The target is a methylated-DNA-[protein]-cysteine S-methyltransferase DNA binding domain-containing protein from Chromatiaceae.

Target sequence: MNYSQLPTPFGAIGIFWQDHQLIRVLLAPELATGPTLEQARARVAAPTWLSAEMEAYFTDPRHHFSCAIEPTGTVFQRRVWAMIAALPPGCPRTYGSLAEALDSSARAVGNACRANPVPLRIPCHRVIAARGLGGFAGDRSGRLIEIKRWLLDHEAMFSPEQPRQSETLEPLEPLEPRWPSEARVQQ

Starting minibinder: MSKEYREKELKEFEELLKSSGLSKKQQKYFLRNFRFLLRYSDDYTEEEFEVFKSWILKALDKLQ

Computed backbone of the complex, before any changes:
Amino acid sequence: MNYSQLPTPFGAIGIFWQDHQLIRVLLAPELATGPTLEQARARVAAPTWLSAEMEAYFTDPRHHFSCAIEPTGTVFQRRVWAMIAALPPGCPRTYGSLAEALDSSARAVGNACRANPVPLRIPCHRVIAARGLGGFAGDRSGRLIEIKRWLLDHEAMFSPEQPRQSETLEPLEPLEPRWPSEARVQQ
Amino acid sequence: MSKEYREKELKEFEELLKSSGLSKKQQKYFLRNFRFLLRYSDDYTEEEFEVFKSWILKALDKLQ
């Protein structure tokens, strides 16, 4: 497993990857501790495909990430992540609306969002509370809240308007995962 | 980077925004991003600063 750091306009991000697959994304690697910190010490240069994906997104957030992922999680987590991965930039949805589409609760959806191993690629920043950005953790420094706001502002600038009176957004529909998904549920 | 260099870069970017076809809202957004870049410029190498600056300029061009 390889680790690279990439510069972005809001600071460096850390990326764990292997072959052509994203394994884990750290939006604020300076906050990493313990085993994650040790794994991050042996940096390698980011491969061209990875830096190209990030440059494309940060110059135009309408870029669709094409890099492969196989996020490990429960069946429910992976259903939440698949729905989030389908959210378009500049059109954030509430935890409650995702919960309704998944026949679940906003709390359960929020827990799945916090467990997202690959933010940006699975754009959990596009899920917000009914009022404000939500209860997403940034309690330590506000750093993650600052990044979430930055990403939302970036996307809003390239999608400046919601549909007007004559246009209606489609209701959210649950999606099956579009990547290989193998929940480790056996003993 | 020095305070004088940051002020020069900011002034040049403001002039670029004024000559752009961007709306006032778009100009405020790009100005905020450029100020953010300058705020953290001591954390970057000169090459990294130029990369971030180029990303902001490319994003600006896509909205013109």
């Amino acid at each position: 497993m390889n680790y690279s750091q990439l510069p972005t306009p809001f600071g460096a991000i850390g990326i764990f990857w292997q072959d052509h697959q994203l394994i884990r994304v750290l939006l604020a690697p300076e906050l990493a501790t313990g085993p994650t910190l040790e794994q991050a010490r042996a940096r390698v240069a980011a491969p061209t495909w990875l830096s190209a994906e990030m440059e494309a997104y940060f110059t135009d957030p309408r870029h669709h990430f094409s890099c492969a992922i196989e996020p490990t999680g429960t069946v429910f987590q992976r259903r939440v992540w698949a729905m989030i991965a389908a959210l378009p930039p500049g059109c954030p949805r509430t935890y409650g609306s995702l919960a309704e589409a998944l026949d679940s609760s906003a709390r359960a959806v929020g827990n799945a969002c916090r467990a997202n191993p690959v933010p940006l690629r699975i754009p959990c920043h596009r899920v917000i509370a009914a009022r404000g950005l939500g209860g997403f953790a940034g309690d330590r420094s506000g750093r993650l809240i600052e990044i979430k706001r930055w990403l939302l502002d970036h996307e809003a600038m390239f999608s400046p308007e919601q549909p007007r009176q004559s246009e209606t957004l489609e209701p959210l529909e649950p999606l099956e995962p579009r990547w290989p998904s193998e929940a480790r549920v056996q003993q | 980077m020095s305070k004088e260099y940051r002020e020069k870069e900011l002034k040049e970017f403001e002039e670029l925004l004024k000559s752009s076809g961007l709306s006032k809202k778009q100009q405020k957004y790009f100005l905020r991003n450029f100020r953010f870049l300058l705020r953290y410029s001591d954390d970057y190498t000169e090459e990294e600063f130029e990369v971030f600056k180029s990303w902001i300029l490319k994003a600006l061009d896509k909205l013109q």

Every structure and binding effect here is predicted from computer models, and none is measured.

## Step 1: Position 52

How would you classify tyrosine in place of the binder's Phe52: enhancing, neutral or detrimental? Neutral for predicted affinity. This helix 3 residue keeps touching the target's Pro7 and Thr8 and also reaches Pro9, to no evident benefit. The starting design remains the running best.

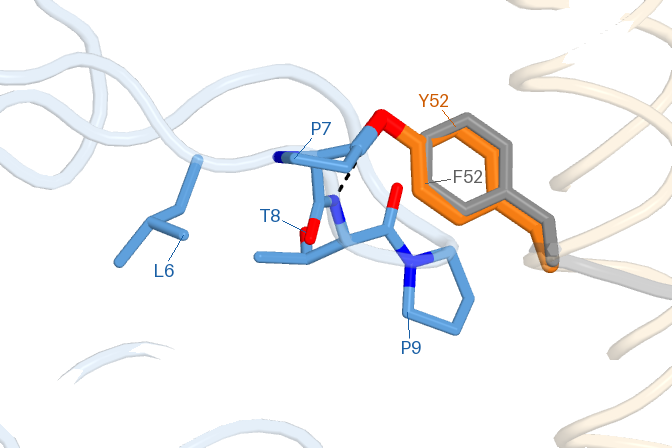
Tyrosine (orange) in place of Phe52 (gray), beside the target's Pro7, Thr8 and Pro9 (blue). Throughout, dashed lines are the polar contacts of just the one model drawn; some don't hold up in repeat predictions, and the text doesn't count them.

## Step 2: Position 36

Is binding lost with isoleucine in place of Phe36, on the binder's helix 2? No, a gain is predicted, and we carry the mutation forward. Isoleucine keeps the contact with the target's Phe10 and gives up the one with Glu146. Perhaps a compact hydrophobic group suits Phe10 without crowding a charged neighbor.

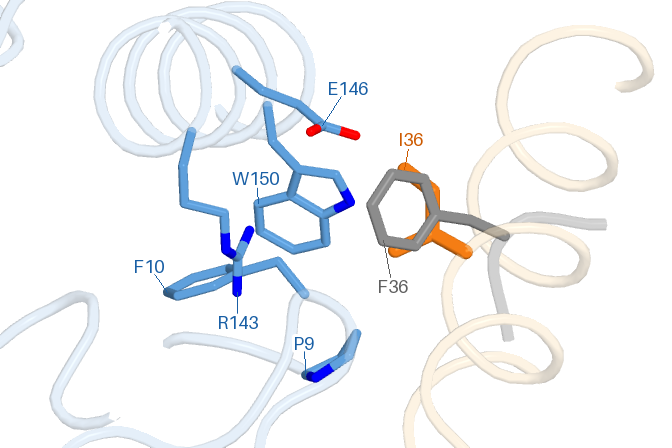
Isoleucine in place of Phe36, near the target's Phe10, Glu146 and Trp150.

## Step 3: Position 55

So if I introduce methionine in place of Trp55 on helix 3, does binding go down? Yes, predicted binding drops, so tryptophan stays. Its broad ring spans the target's Pro9, Glu55 and Phe58, whereas methionine reaches only Glu55. The binder's Ala59 also shifts from the target's Thr59 to Phe158. Lost hydrophobic coverage is the likely cost in this setting.

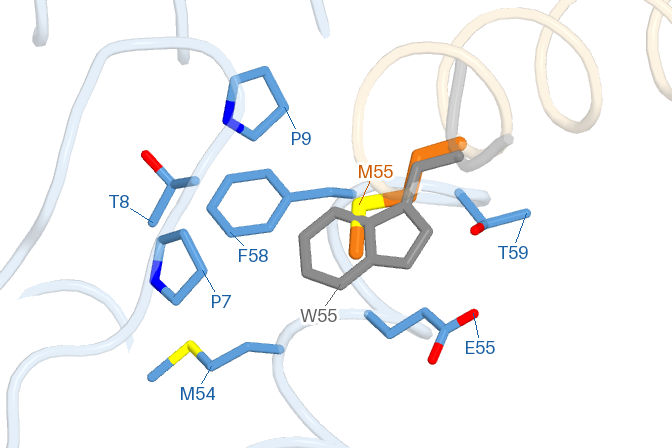
Methionine in place of Trp55, near the target's Pro9, Glu55 and Phe58.

## Step 4: Positions 26, 32, 36 and 58

Take glutamate in place of Gln26, threonine in place of Arg32, valine in place of Ile36 and leucine in place of Lys58: enhancing, neutral or detrimental? Detrimental, by prediction, and none is kept.

The variant cannot be placed reliably on the target, so we know only the old contacts. On helix 2, Gln26 meets the target's Met157 and Ile36 its Phe10, while Arg32 forms a salt bridge to its Asp153, though close to its like-charged Arg149. On helix 3, Lys58 pairs with the target's Glu55. Removing salt bridges may hurt, but no single mutation can be blamed.

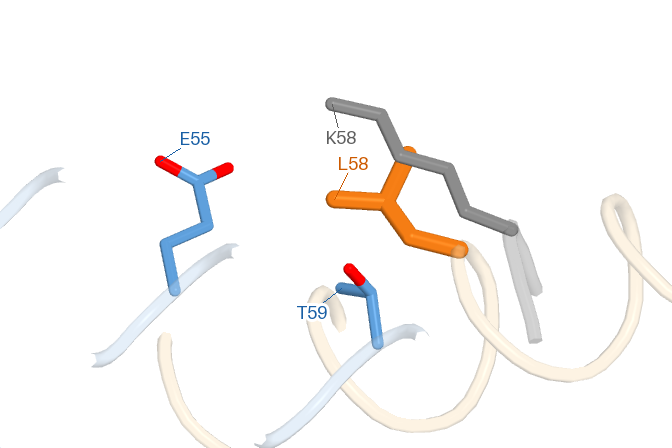
Leucine in place of Lys58, beside the target's Glu55 and Thr59.

## Step 5: Position 63

Is binding lost with phenylalanine in place of Leu63, near the end of helix 3? No, it is preserved in the model, and the running best stands. Either side chain rests against the target's Met157 and Phe158, which suggests that leucine is already hydrophobic enough for this patch.

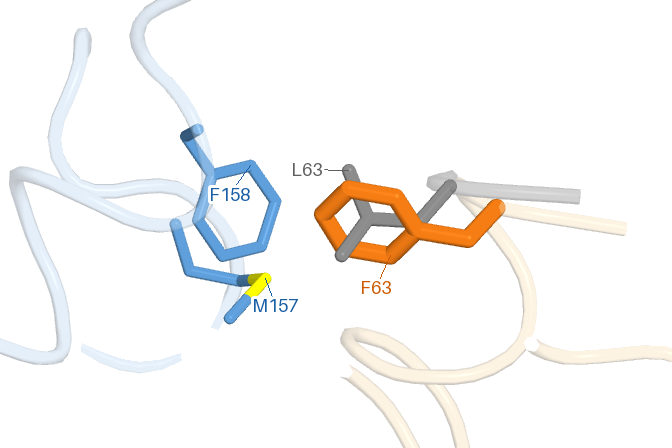
Phenylalanine in place of Leu63, beside the target's Met157 and Phe158.

## Step 6: Position 55

If I put histidine in place of Trp55, does binding go down? Yes, it is expected to drop, and we keep tryptophan. The smaller, more polar ring still meets the target's Glu55 and Phe58 but misses Pro9, as methionine does in step 3. That hints that reaching Pro9 matters, although the binder's Lys25 also loses touch with the target's Met157.

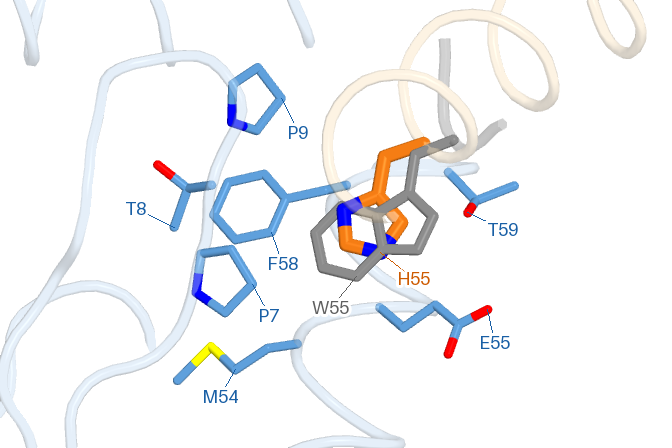
Histidine in place of Trp55, near the target's Pro9, Glu55 and Phe58.

## Step 7: Positions 26, 32, 48 and 55

How would you classify aspartate in place of Gln26, lysine in place of Arg32, valine in place of Glu48 and glutamine in place of Trp55? Strongly detrimental to predicted affinity, so the running best is unchanged.

The original residues touch the target's Met157, Asp153, Pro7 and the patch around Phe58, respectively. No trustworthy arrangement emerges for their replacements. Polar glutamine may cover that patch poorly, but its share of the damage is unknown.

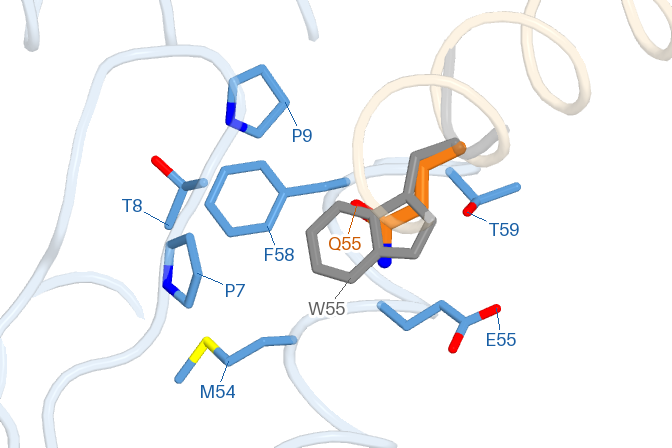
Glutamine in place of Trp55, laid onto the earlier design's pose near the target's Pro9, Glu55 and Phe58.

## Step 8: Position 59

Is binding lost with phenylalanine in place of Ala59 on helix 3? No, the model shows a gain, and this becomes the running best. Alanine touches only the target's Thr59, while the ring also reaches Pro61, His154, Met157 and Phe158. It seems to fill a largely hydrophobic hollow. Helix 2 contacts shift too, with the binder's Tyr29 losing its hydrogen bond to the target's His154.

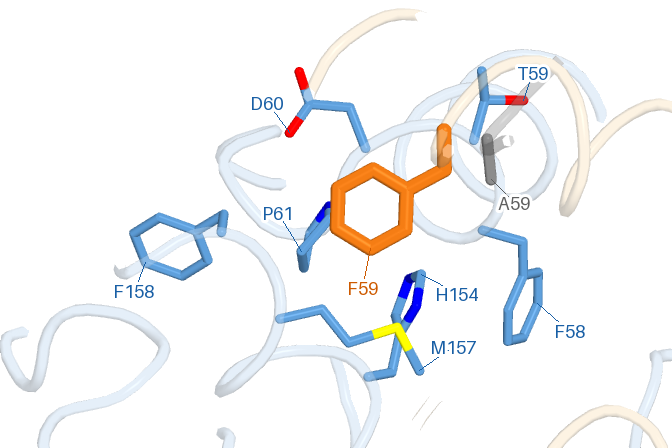
Phenylalanine in place of Ala59, among the target's Thr59, Pro61, His154, Met157 and Phe158.

## Step 9: Position 52

So if I introduce alanine in place of Phe52, does binding go down? No, predicted binding goes up sharply, and alanine joins the running best. It still touches the target's Pro7 and Thr8, though not Pro9, which phenylalanine by now reaches.

Elsewhere, the binder's Tyr29 and Asn33 gain hydrogen bonds to the target's His154 and Trp150, while the binder's Gln26 loses one to the target's backbone at Met157. Removing bulk may let the helices settle better, since the local contacts alone do not explain so large a gain.

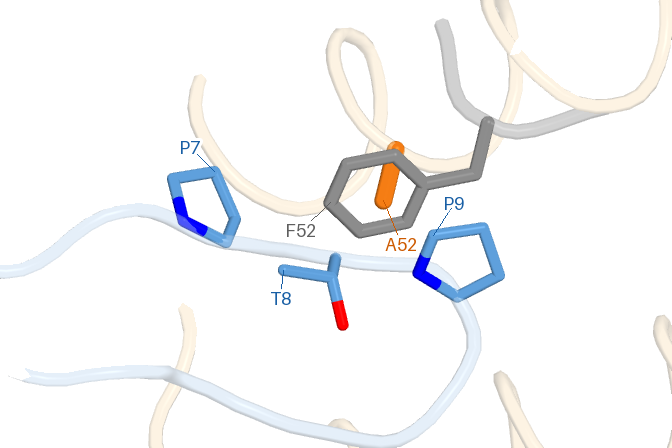
Alanine in place of Phe52, beside the target's Pro7, Thr8 and Pro9.

## Step 10: Positions 29, 51, 55 and 63

Now take phenylalanine in place of Tyr29, isoleucine in place of Val51, methionine in place of Trp55 and phenylalanine in place of Leu63: enhancing, neutral or detrimental? Enhancing, as computed, and all four are carried forward.

Phe29 stays against the target's Asp153, His154 and Met157 without tyrosine's hydrogen bond, and Ile51 keeps valine's contact with the target's Pro7. Met55 gives up the target's Met54 and Thr59 but holds Glu55 and Phe58 and adds Pro9. Phe63 extends from the target's Phe158 to Met157, and the binder's Lys62 gains a salt bridge to the target's Asp60.

Methionine covers more here than in step 3, so its surroundings probably matter. Still, the credit belongs to the whole set.

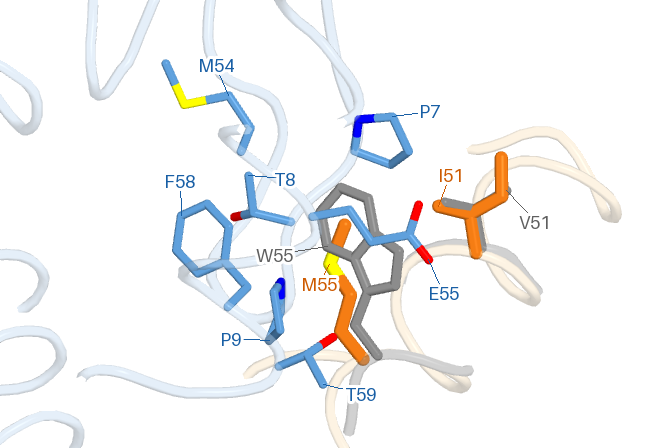
Methionine in place of Trp55 and isoleucine in place of Val51, near the target's Pro7, Pro9, Glu55 and Phe58.

## Step 11: Position 62

Is binding lost with leucine in place of Lys62 on helix 3? No, it is predicted to be preserved, and the running best keeps lysine. Leucine still touches the target's Asp60 and Phe158 but forfeits Thr59 and the salt bridge, while the binder's Tyr40 picks up the target's Phe10. That bridge appears dispensable.

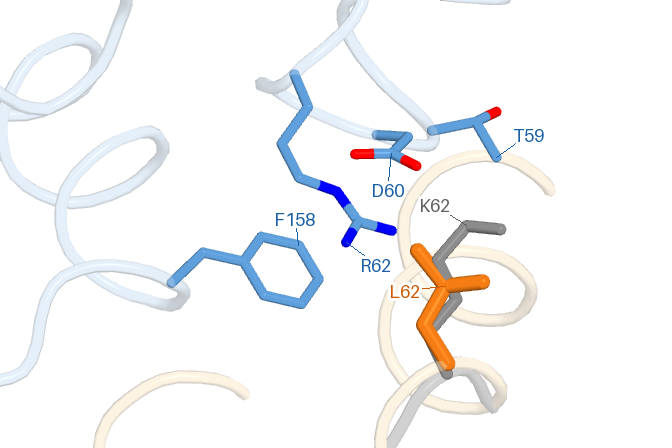
Leucine in place of Lys62, near the target's Thr59, Asp60 and Phe158.

## Step 12: Position 52

If I put glutamate in place of Ala52, does binding go down? Yes, modelled binding drops steeply, so alanine stays. Alanine sits against the target's Thr8, and the variant has no dependable placement. Since aromatic rings are accommodated here earlier, size is probably only part of the story: burying a charge against this loop may be costly.

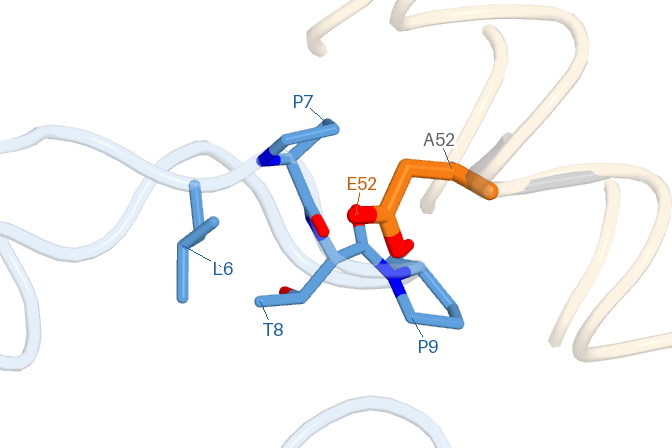
Glutamate in place of Ala52, laid onto the earlier design's pose beside the target's Pro7, Thr8 and Pro9.

## Step 13: Position 55

Is phenylalanine in place of Met55 enhancing, neutral or detrimental? Neutral in the prediction, so methionine remains. Both touch the target's Pro9, Glu55 and Phe58, suggesting that hydrophobic coverage matters more than having a ring.

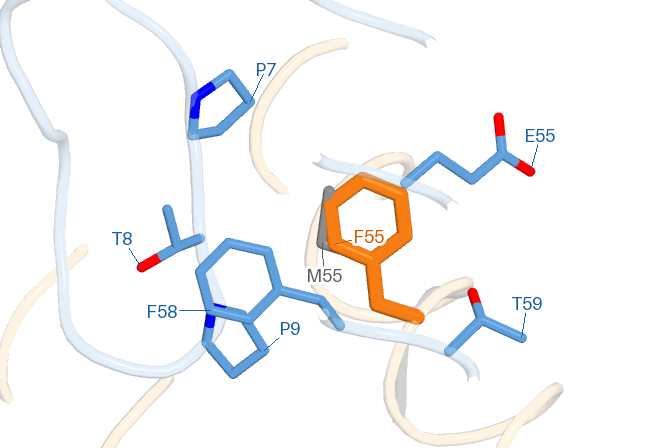
Phenylalanine in place of Met55, near the target's Pro9, Glu55 and Phe58.

## Step 14: Positions 48, 55, 59 and 62

Is binding lost with aspartate in place of Glu48, glutamine in place of Met55, glutamate in place of Phe59 and valine in place of Lys62? Yes, predicted binding declines greatly, and we keep none of these helix 3 mutations.

Asp48 still meets the target's Pro7. Gln55 hydrogen-bonds to that proline's backbone but leaves the target's Glu55 and Phe58. Glu59 hydrogen-bonds to the target's His154 but loses Pro61 and Met157, and Val62 retains only the target's Phe158. The new polar bonds seemingly cannot repay the lost hydrophobic contact, though the individual effects are inseparable.

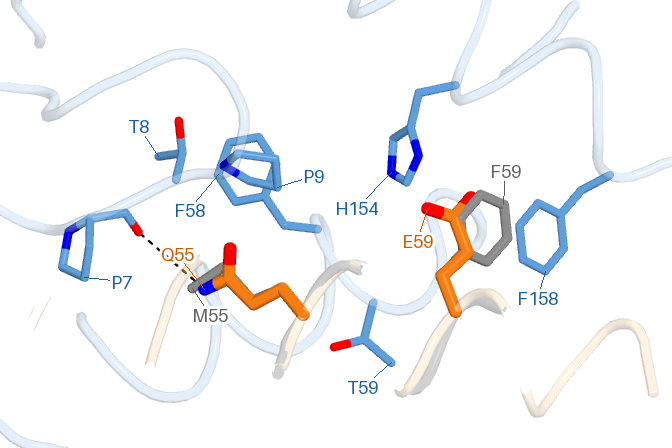
Glutamate in place of Phe59 and glutamine in place of Met55, near the target's Pro7, Pro9, Phe58, His154 and Phe158.

## Step 15: Position 44

So if I introduce tryptophan in place of Tyr44, in the loop between helices 2 and 3, does binding go down? No, it holds steady in the model, and tyrosine stays. Both rings lie against the target's Pro7, Gly11 and Ala12. Tyrosine's hydrogen bonds to the target's backbone disappear, as does the salt bridge from the binder's Arg39 to the target's Glu146, while the binder's Ala52 gains a contact with Pro7. The contacts do not clearly explain why the losses cost so little.

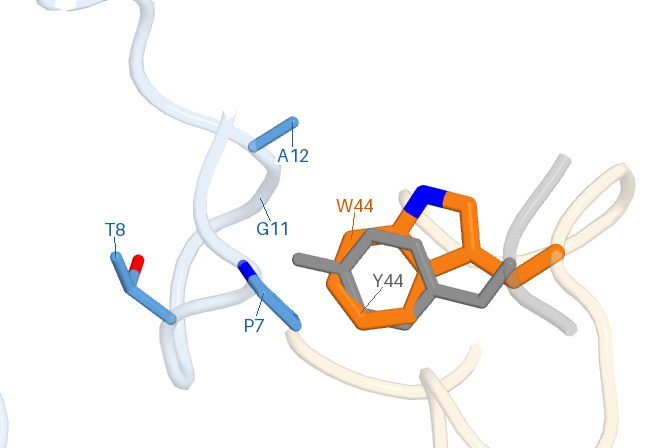
Tryptophan in place of Tyr44, beside the target's Pro7, Thr8, Gly11 and Ala12.

## What the target wants

The overall best design carries Phe29, Ile36, Ile51, Ala52, Met55, Phe59 and Phe63. Its interface is modelled with confidence, and it is predicted to bind far better than the start.

Final sequence: MSKEYREKELKEFEELLKSSGLSKKQQKFFLRNFRILLRYSDDYTEEEFEIAKSMILKFLDKFQ

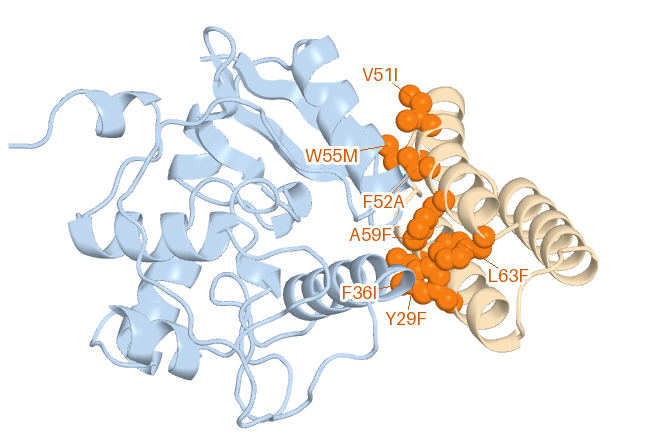
The final complex, with the target in pale blue, the binder in pale orange and side chains that differ from the start as orange spheres.

On the binder's helix 3, the predictions favor a small residue at 52 against the target's Thr8, a hydrophobic one at 55 spanning its Pro9 and Phe58, and a large nonpolar ring at 59 reaching its Pro61, His154, Met157 and Phe158. On helix 2, they favor isoleucine over phenylalanine at 36, beside the target's Phe10.

The best design also keeps an aromatic residue at 29, a hydrogen bond from Asn33 to the target's Trp150, and salt bridges from Arg32 and Lys58 to the target's Asp153 and Glu55, though none is tested alone. Binder positions 44, 62 and 63 tolerate the hydrophobic replacements tried singly. The predictions argue against bulk or negative charge at 52, against side chains at 55 that leave the hydrophobic patch partly bare, and against combinations that turn 55 and 59 polar.